Engineer: The target is an acetyltransferase (GNAT) domain-containing protein from Pseudomonas oryzihabitans.

Target sequence: MERRTDGVLLGLLGISPVAPDLPCTSAVEIGWRLDRPYWGKGYASRGAQLALAHAFHTLGLDEVVAFTAAANQPSLAVMRRLAMADAGHFEHPRLPPGHPLRPHRLFRLTQAQWTAARTAAE

Starting minibinder: QFLPIELRSKKGENLVFFYSVPSDSKGNRKVTLFRVPEDSDSATKVLEFTVPPDQNGVTVDLDKKKVTPGDKKDPFFYN

In silico complex, binder last:
Amino acid sequence: MERRTDGVLLGLLGISPVAPDLPCTSAVEIGWRLDRPYWGKGYASRGAQLALAHAFHTLGLDEVVAFTAAANQPSLAVMRRLAMADAGHFEHPRLPPGHPLRPHRLFRLTQAQWTAARTAAE
Amino acid sequence: QFLPIELRSKKGENLVFFYSVPSDSKGNRKVTLFRVPEDSDSATKVLEFTVPPDQNGVTVDLDKKKVTPGDKKDPFFYN
């Protein structure tokens, strides 16, 4: 059964506290999931900017983090486009040793960094 | 940790974002969903609902604005 083109959902973004077993205790994370046809078209970056504005301006957060499997090049590209800073690597504690998705990259973005990056892109 | 959310819509080409916060000490989560049309820089609140701690996901029908329990899916890897 094929969906009609007029009913297509592009994707979902979220802001949520980081799980306590991850290396960023007390941090708030941003994440996204797009349906595959919408990859590579800037939707994640655009949606993430709106979510970041909500996080920094409405929720008053000082910093957000993002993390993904080190193999997830599309999401890493989004993190770099958002001007997030690479903050290292970790092994995801909920995946078994040897699992191909276990190596993860951590990125951080402060409100000040976000504001500066937006001004520079104008 | 993100709540798994399955979205359903027959209208629109929308990016949806949400934020999830604890609503009490019992593990309930308050979820607020926003809709962003493809060509807009504005987000409009669509729904707000509470998810009990033993519920591992939700399905949201954006057209009917209805929330039902969903099946659990890869909750750790939204990115």

Analyst: All structures and binding effects here are computed rather than measured, so they may be mistaken.

Engineer: The first step is L7->F with F77->V. The binder's strand residue L7 rests against target L9 and L12, while F77 has no lasting contact. What do the swaps do to the predicted strength of the complex?

Analyst: Nothing notable, so the baseline stays. F7 meets the same leucines, and V77 only grazes target R33. The larger ring apparently finds no extra surface to cover.

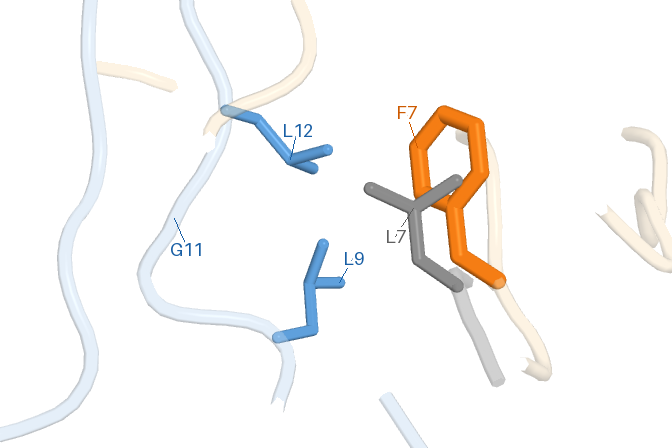
L7->F beside target L9, G11 and L12, with the old side chain gray, the new one orange and target residues blue. Each close-up shows one of several predicted models, with close polar atoms joined by dashes; the description keeps to bonds found in a majority of the models.

Engineer: Binder Y19, on the second strand, lies against target I15, H54 and L59. How does Y19->E affect predicted affinity?

Analyst: It leaves it about level, and Y19 stays. Glutamate loses I15 but still touches H54 and L59, and hydrogen-bonds to the histidine. That bond may offset the lost packing.

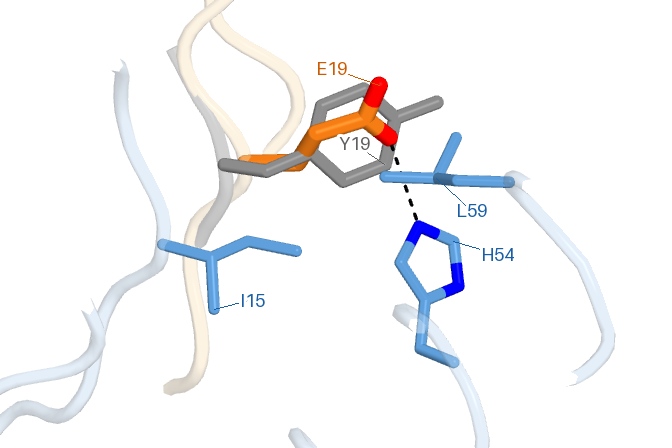
Y19->E with target I15, H54 and L59.

Engineer: In the binder's loops, P37 makes a backbone hydrogen bond to target R46, and Y78 touches target L12, W32 and R33. Does P37->D with Y78->E weaken binding?

Analyst: No, predicted binding looks unaffected, and neither swap is kept. D37 just brushes R46 and E78 loses its contacts. The binder repositions and gains hydrogen bonds to target G7, V8 and H54, which may compensate.

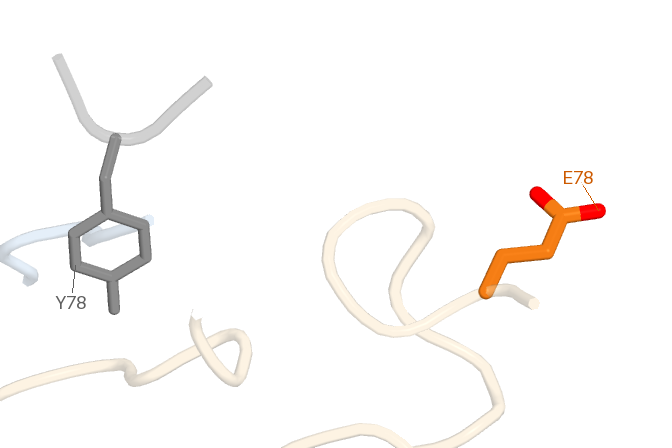
Y78->E, with the old binder overlaid on the new pose and no target residue near enough to draw.

Engineer: Binder loop residues D74 and F77 have no stable hold on the target. What do D74->A and F77->N do to the complex?

Analyst: They strengthen it in the prediction and become the baseline. A74 still makes no lasting contact, N77 skims target R33, and binder Y78 loses that arginine. The contacts don't explain the gain, and neither swap can be credited alone.

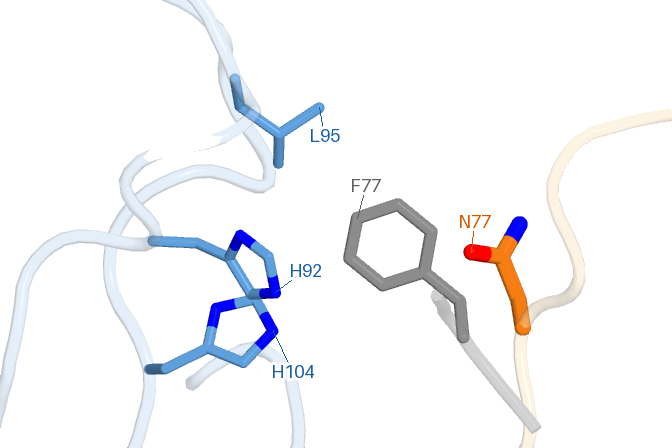
F77->N with target H92, L95 and H104.

Engineer: Binder P4, in the opening loop, and E6, on the first strand, also lack steady contacts. What happens to affinity with P4->T and E6->Q?

Analyst: It is predicted to fall, so both are dropped. Neither new residue engages the target, but binder Q1 loses its backbone hydrogen bonds to target S16, P17 and E29. Proline restricts the backbone and may have held the N-terminus in place, though E6->Q could also contribute.

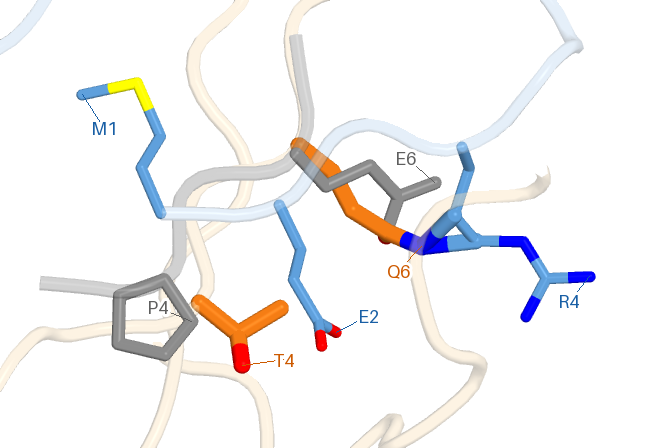
P4->T and E6->Q with target M1, E2 and R4.

Engineer: In this baseline, binder strand residue I5 touches target L12, and loop residue F76 leans on target R33. Does I5->V with F76->W weaken binding?

Analyst: Yes, in the model, and the baseline stands. W76 keeps R33, but the shorter V5 hardly reaches L12. Binder F18 also loses L12, and N79 loses its bond to target N72. Thinner packing around L12 is a plausible cause, but the tryptophan may share the blame.

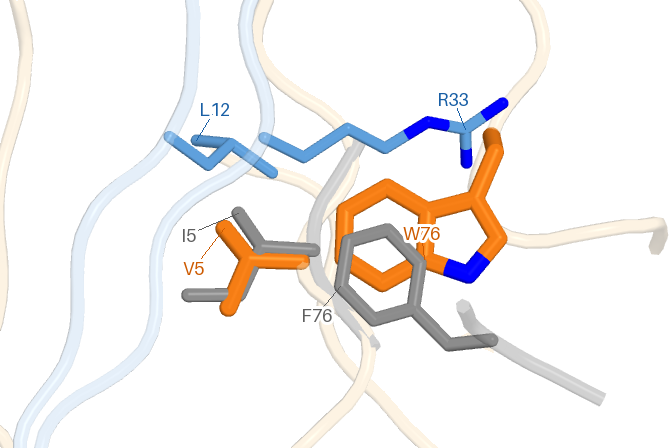
I5->V and F76->W with target L12 and R33, the old binder overlaid on the new pose.

Engineer: Binder L7 sits against target L9, and loop residue S9 grazes target G7 and V8. What do L7->M and S9->G do to the strength of the complex?

Analyst: They are predicted to weaken it and are discarded. M7 touches L12 instead, and G9 loses contact. Farther away, binder Y19 leaves target L59 and F34 leaves H54. Both new residues are more flexible, which may loosen the sheet's fit.

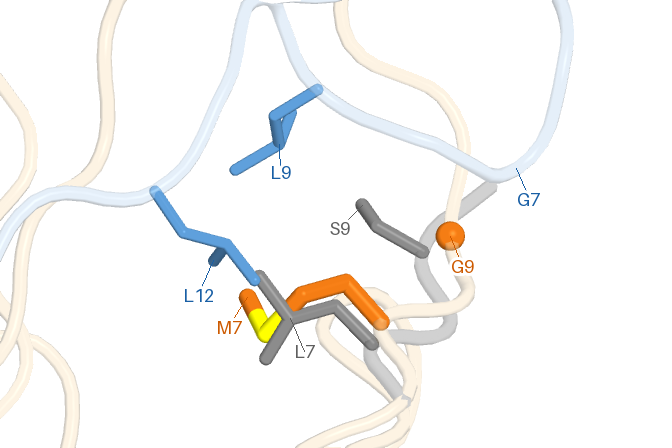
L7->M and S9->G with target G7, L9 and L12.

Engineer: Binder L15, on the second strand, covers target G11 and L13. The terminal N79 nestles against target G31 and W32 and hydrogen-bonds with I30, W32, F67, T68 and N72. How do L15->Y and N79->E affect affinity?

Analyst: Predicted affinity drops, so neither stays. The binder shifts, Y15 makes backbone bonds to target V8 and L10 instead, and E79 loses the whole network. Asparagine's amide can donate hydrogen bonds to backbone carbonyls, while a carboxylate cannot. That is a likely cost, though the swaps aren't separated.

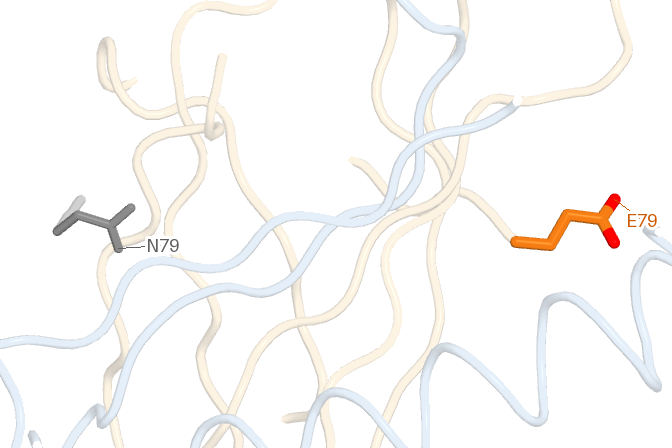
N79->E, with the old binder overlaid on the new pose and no target residue within drawing range.

Engineer: Back to binder F76, against target R33. Does F76->Y alone weaken binding?

Analyst: No, computed binding is much the same, and F76 remains. Tyrosine has no persistent target contact, which suggests the ring's touch on R33 contributes little.

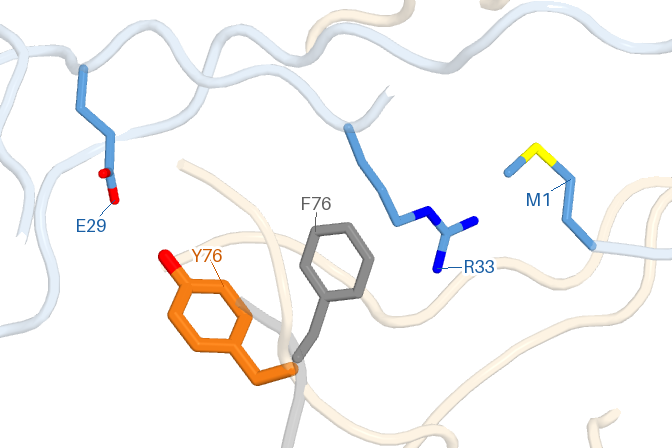
F76->Y with target M1, E29 and R33.

Engineer: What does Y19->T do to the complex? The baseline's tyrosine touches target I15, H54 and L59.

Analyst: It strengthens it greatly in the prediction, giving a new baseline. T19 keeps I15 and L59 and gives up H54, so added contacts aren't the explanation. Threonine is compact and beta-branched, which suits a strand and may let this one seat better. Glutamate also removed the ring without a gain, so the shape of the replacement seems to matter.

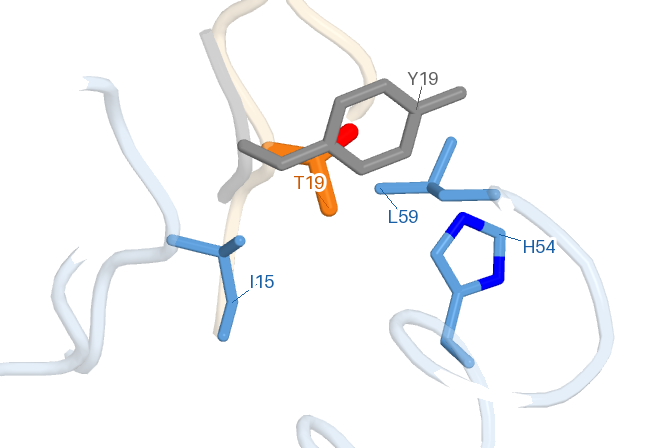
Y19->T with target I15, H54 and L59.

Engineer: On that strand, binder V16 pairs with the backbone of target G11 and L13 and touches L12, while S20 pairs with I15. What do V16->F and S20->R do to affinity?

Analyst: They reduce it in the model and are left out. The pairing survives, but F16 trades L12 for L9, and R20 lies against target S16. Binder Q1 loses its bonds to S16 and P17, so the long arginine may be crowding it. The bulkier F16 could also be responsible.

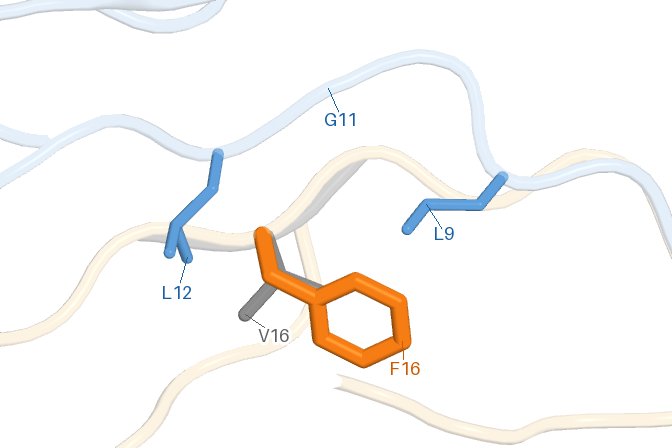
V16->F with target L9, G11 and L12.

Engineer: Binder loop residue F2 covers target G14, S16, E29, I30 and G31, and P37 has its backbone bond to R46. Does F2->M with P37->V weaken binding?

Analyst: No, it strengthens predicted binding, and both join the baseline. M2 keeps G14, E29 and G31, while V37 has no lasting contact. Binder G12 switches its backbone pairing from target V8 to L9, and binder L7 moves from L9 to L10. That rearrangement may help, but the contacts don't show which swap matters.

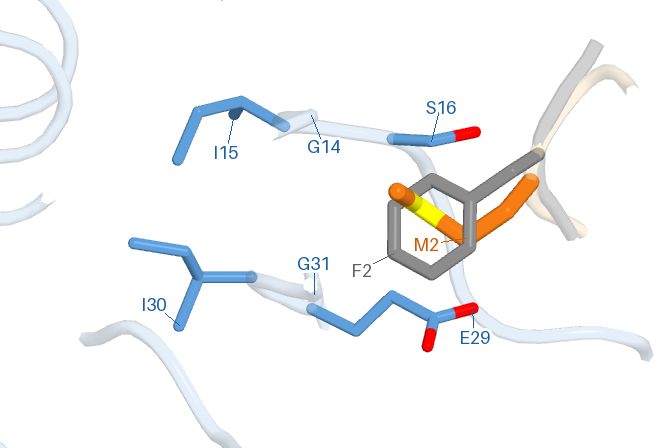
F2->M with target G14, I15, S16, E29, I30 and G31.

Engineer: The binder's N-terminal Q1 makes backbone bonds to target S16 and P17 and touches A19. What does Q1->N do to the complex?

Analyst: Nothing notable is predicted, so Q1 stays. Asparagine keeps all those contacts. The bonds involve the backbone, which probably makes a shorter amide side chain easy to accept.

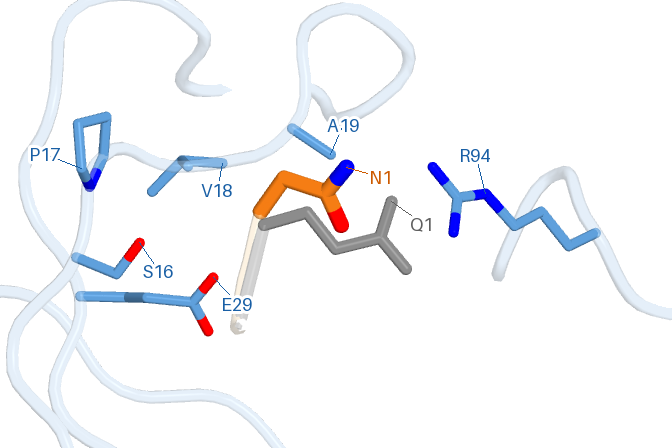
Q1->N with target S16, P17, V18, A19, E29 and R94.

Engineer: Binder Y78 now lies against target L12, G31 and W32. How does Y78->K affect affinity?

Analyst: It lowers predicted affinity and isn't kept. Lysine bonds to the backbone of target F67 but abandons the ring's contacts, and binder Q1 loses S16 and P17. Lost packing may contribute, but glutamate was tolerated here in an earlier paired swap and a shifted pose. Lysine's charge or the changed baseline may therefore matter too.

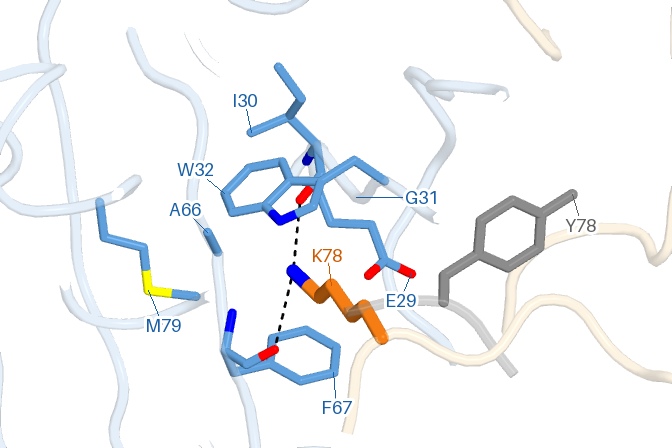
Y78->K with target E29, I30, G31, W32, A66, F67 and M79.

Engineer: Binder V16 pairs with target G11 and L13, and both it and Y78 touch L12, with the tyrosine also on G31 and W32. Do V16->F and Y78->K together weaken binding?

Analyst: Yes, by prediction, so the baseline holds. The binder moves, K78 has no stable contact, and F16 keeps its pairing but again turns to L9. Binder L7 also leaves L12, so that leucine loses much of its cover. Y78->K was unfavorable alone, which leaves the share of V16->F uncertain.

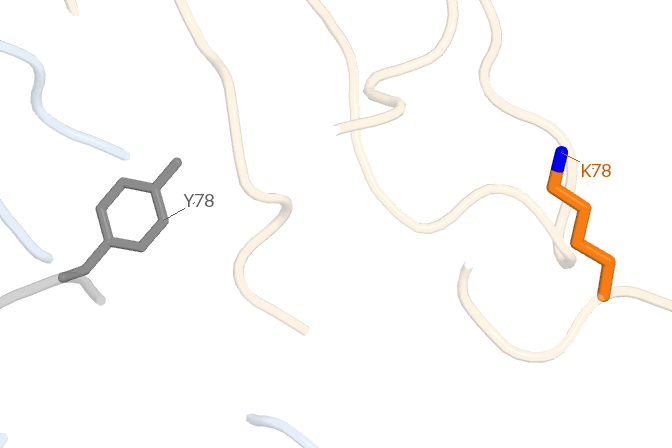
Y78->K, with the old binder overlaid on the new pose and no target residue close enough to show.

Engineer: Binder strand residue F18 lies over target L12, L13 and G14 and pairs with the backbone of L13 and I15. What does F18->Y do to the complex?

Analyst: Its predicted strength hardly changes, and F18 stays. Tyrosine preserves the ring contacts and the pairing, so the hydroxyl seems to fit without adding anything useful.

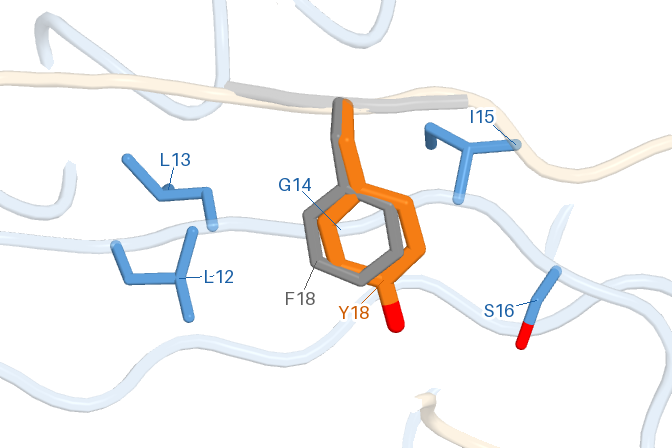
F18->Y with target L12, L13, G14, I15 and S16.

Engineer: Which design comes out best overall?

Analyst: The one carrying F2->M, Y19->T, P37->V, D74->A and F77->N. It is predicted to bind far better than the start, with a confidently modelled interface.

Its sequence is: QMLPIELRSKKGENLVFFTSVPSDSKGNRKVTLFRVVEDSDSATKVLEFTVPPDQNGVTVDLDKKKVTPGDKKAPFNYN

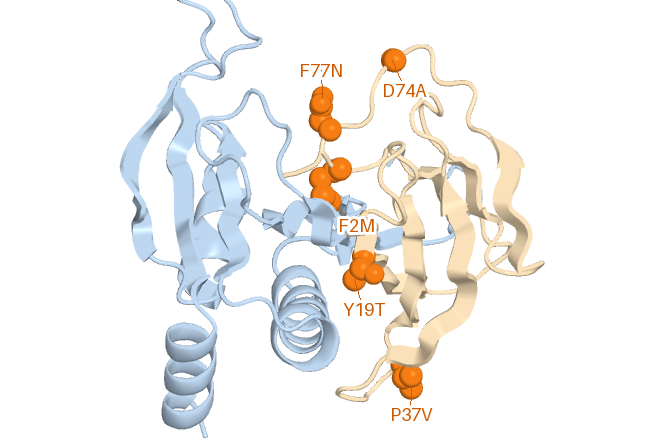
The final complex, with the target pale blue, the binder pale orange and side chains that differ from the start as orange spheres.

Engineer: What does this target want from a binder?

Analyst: The predictions favor a strand that pairs with the target's backbone from L9 to I15, chiefly through binder N14, V16, F18 and S20. Nonpolar side chains cover the surface alongside: binder I5, L7, V16, F18 and Y78 surround target L12, while F17, F34 and V36 meet the helix bearing L50 and H54. Position 18 accepts either phenylalanine or tyrosine. The clearest single gain is compact threonine at 19, beside target L59.

Both termini appear to act as anchors. The models favor backbone bonding from position 1, with either glutamine or asparagine, a nonpolar residue at 2 over target G14 and G31, and asparagine at 79 beside target W32 and F67.

They argue against lysine at 78. More tentatively, since these changes came in pairs, they disfavor glutamate at 79, extra bulk at 15, 16 and 20, a shorter side chain at 5, added flexibility at 7 and 9, and loss of the proline at 4.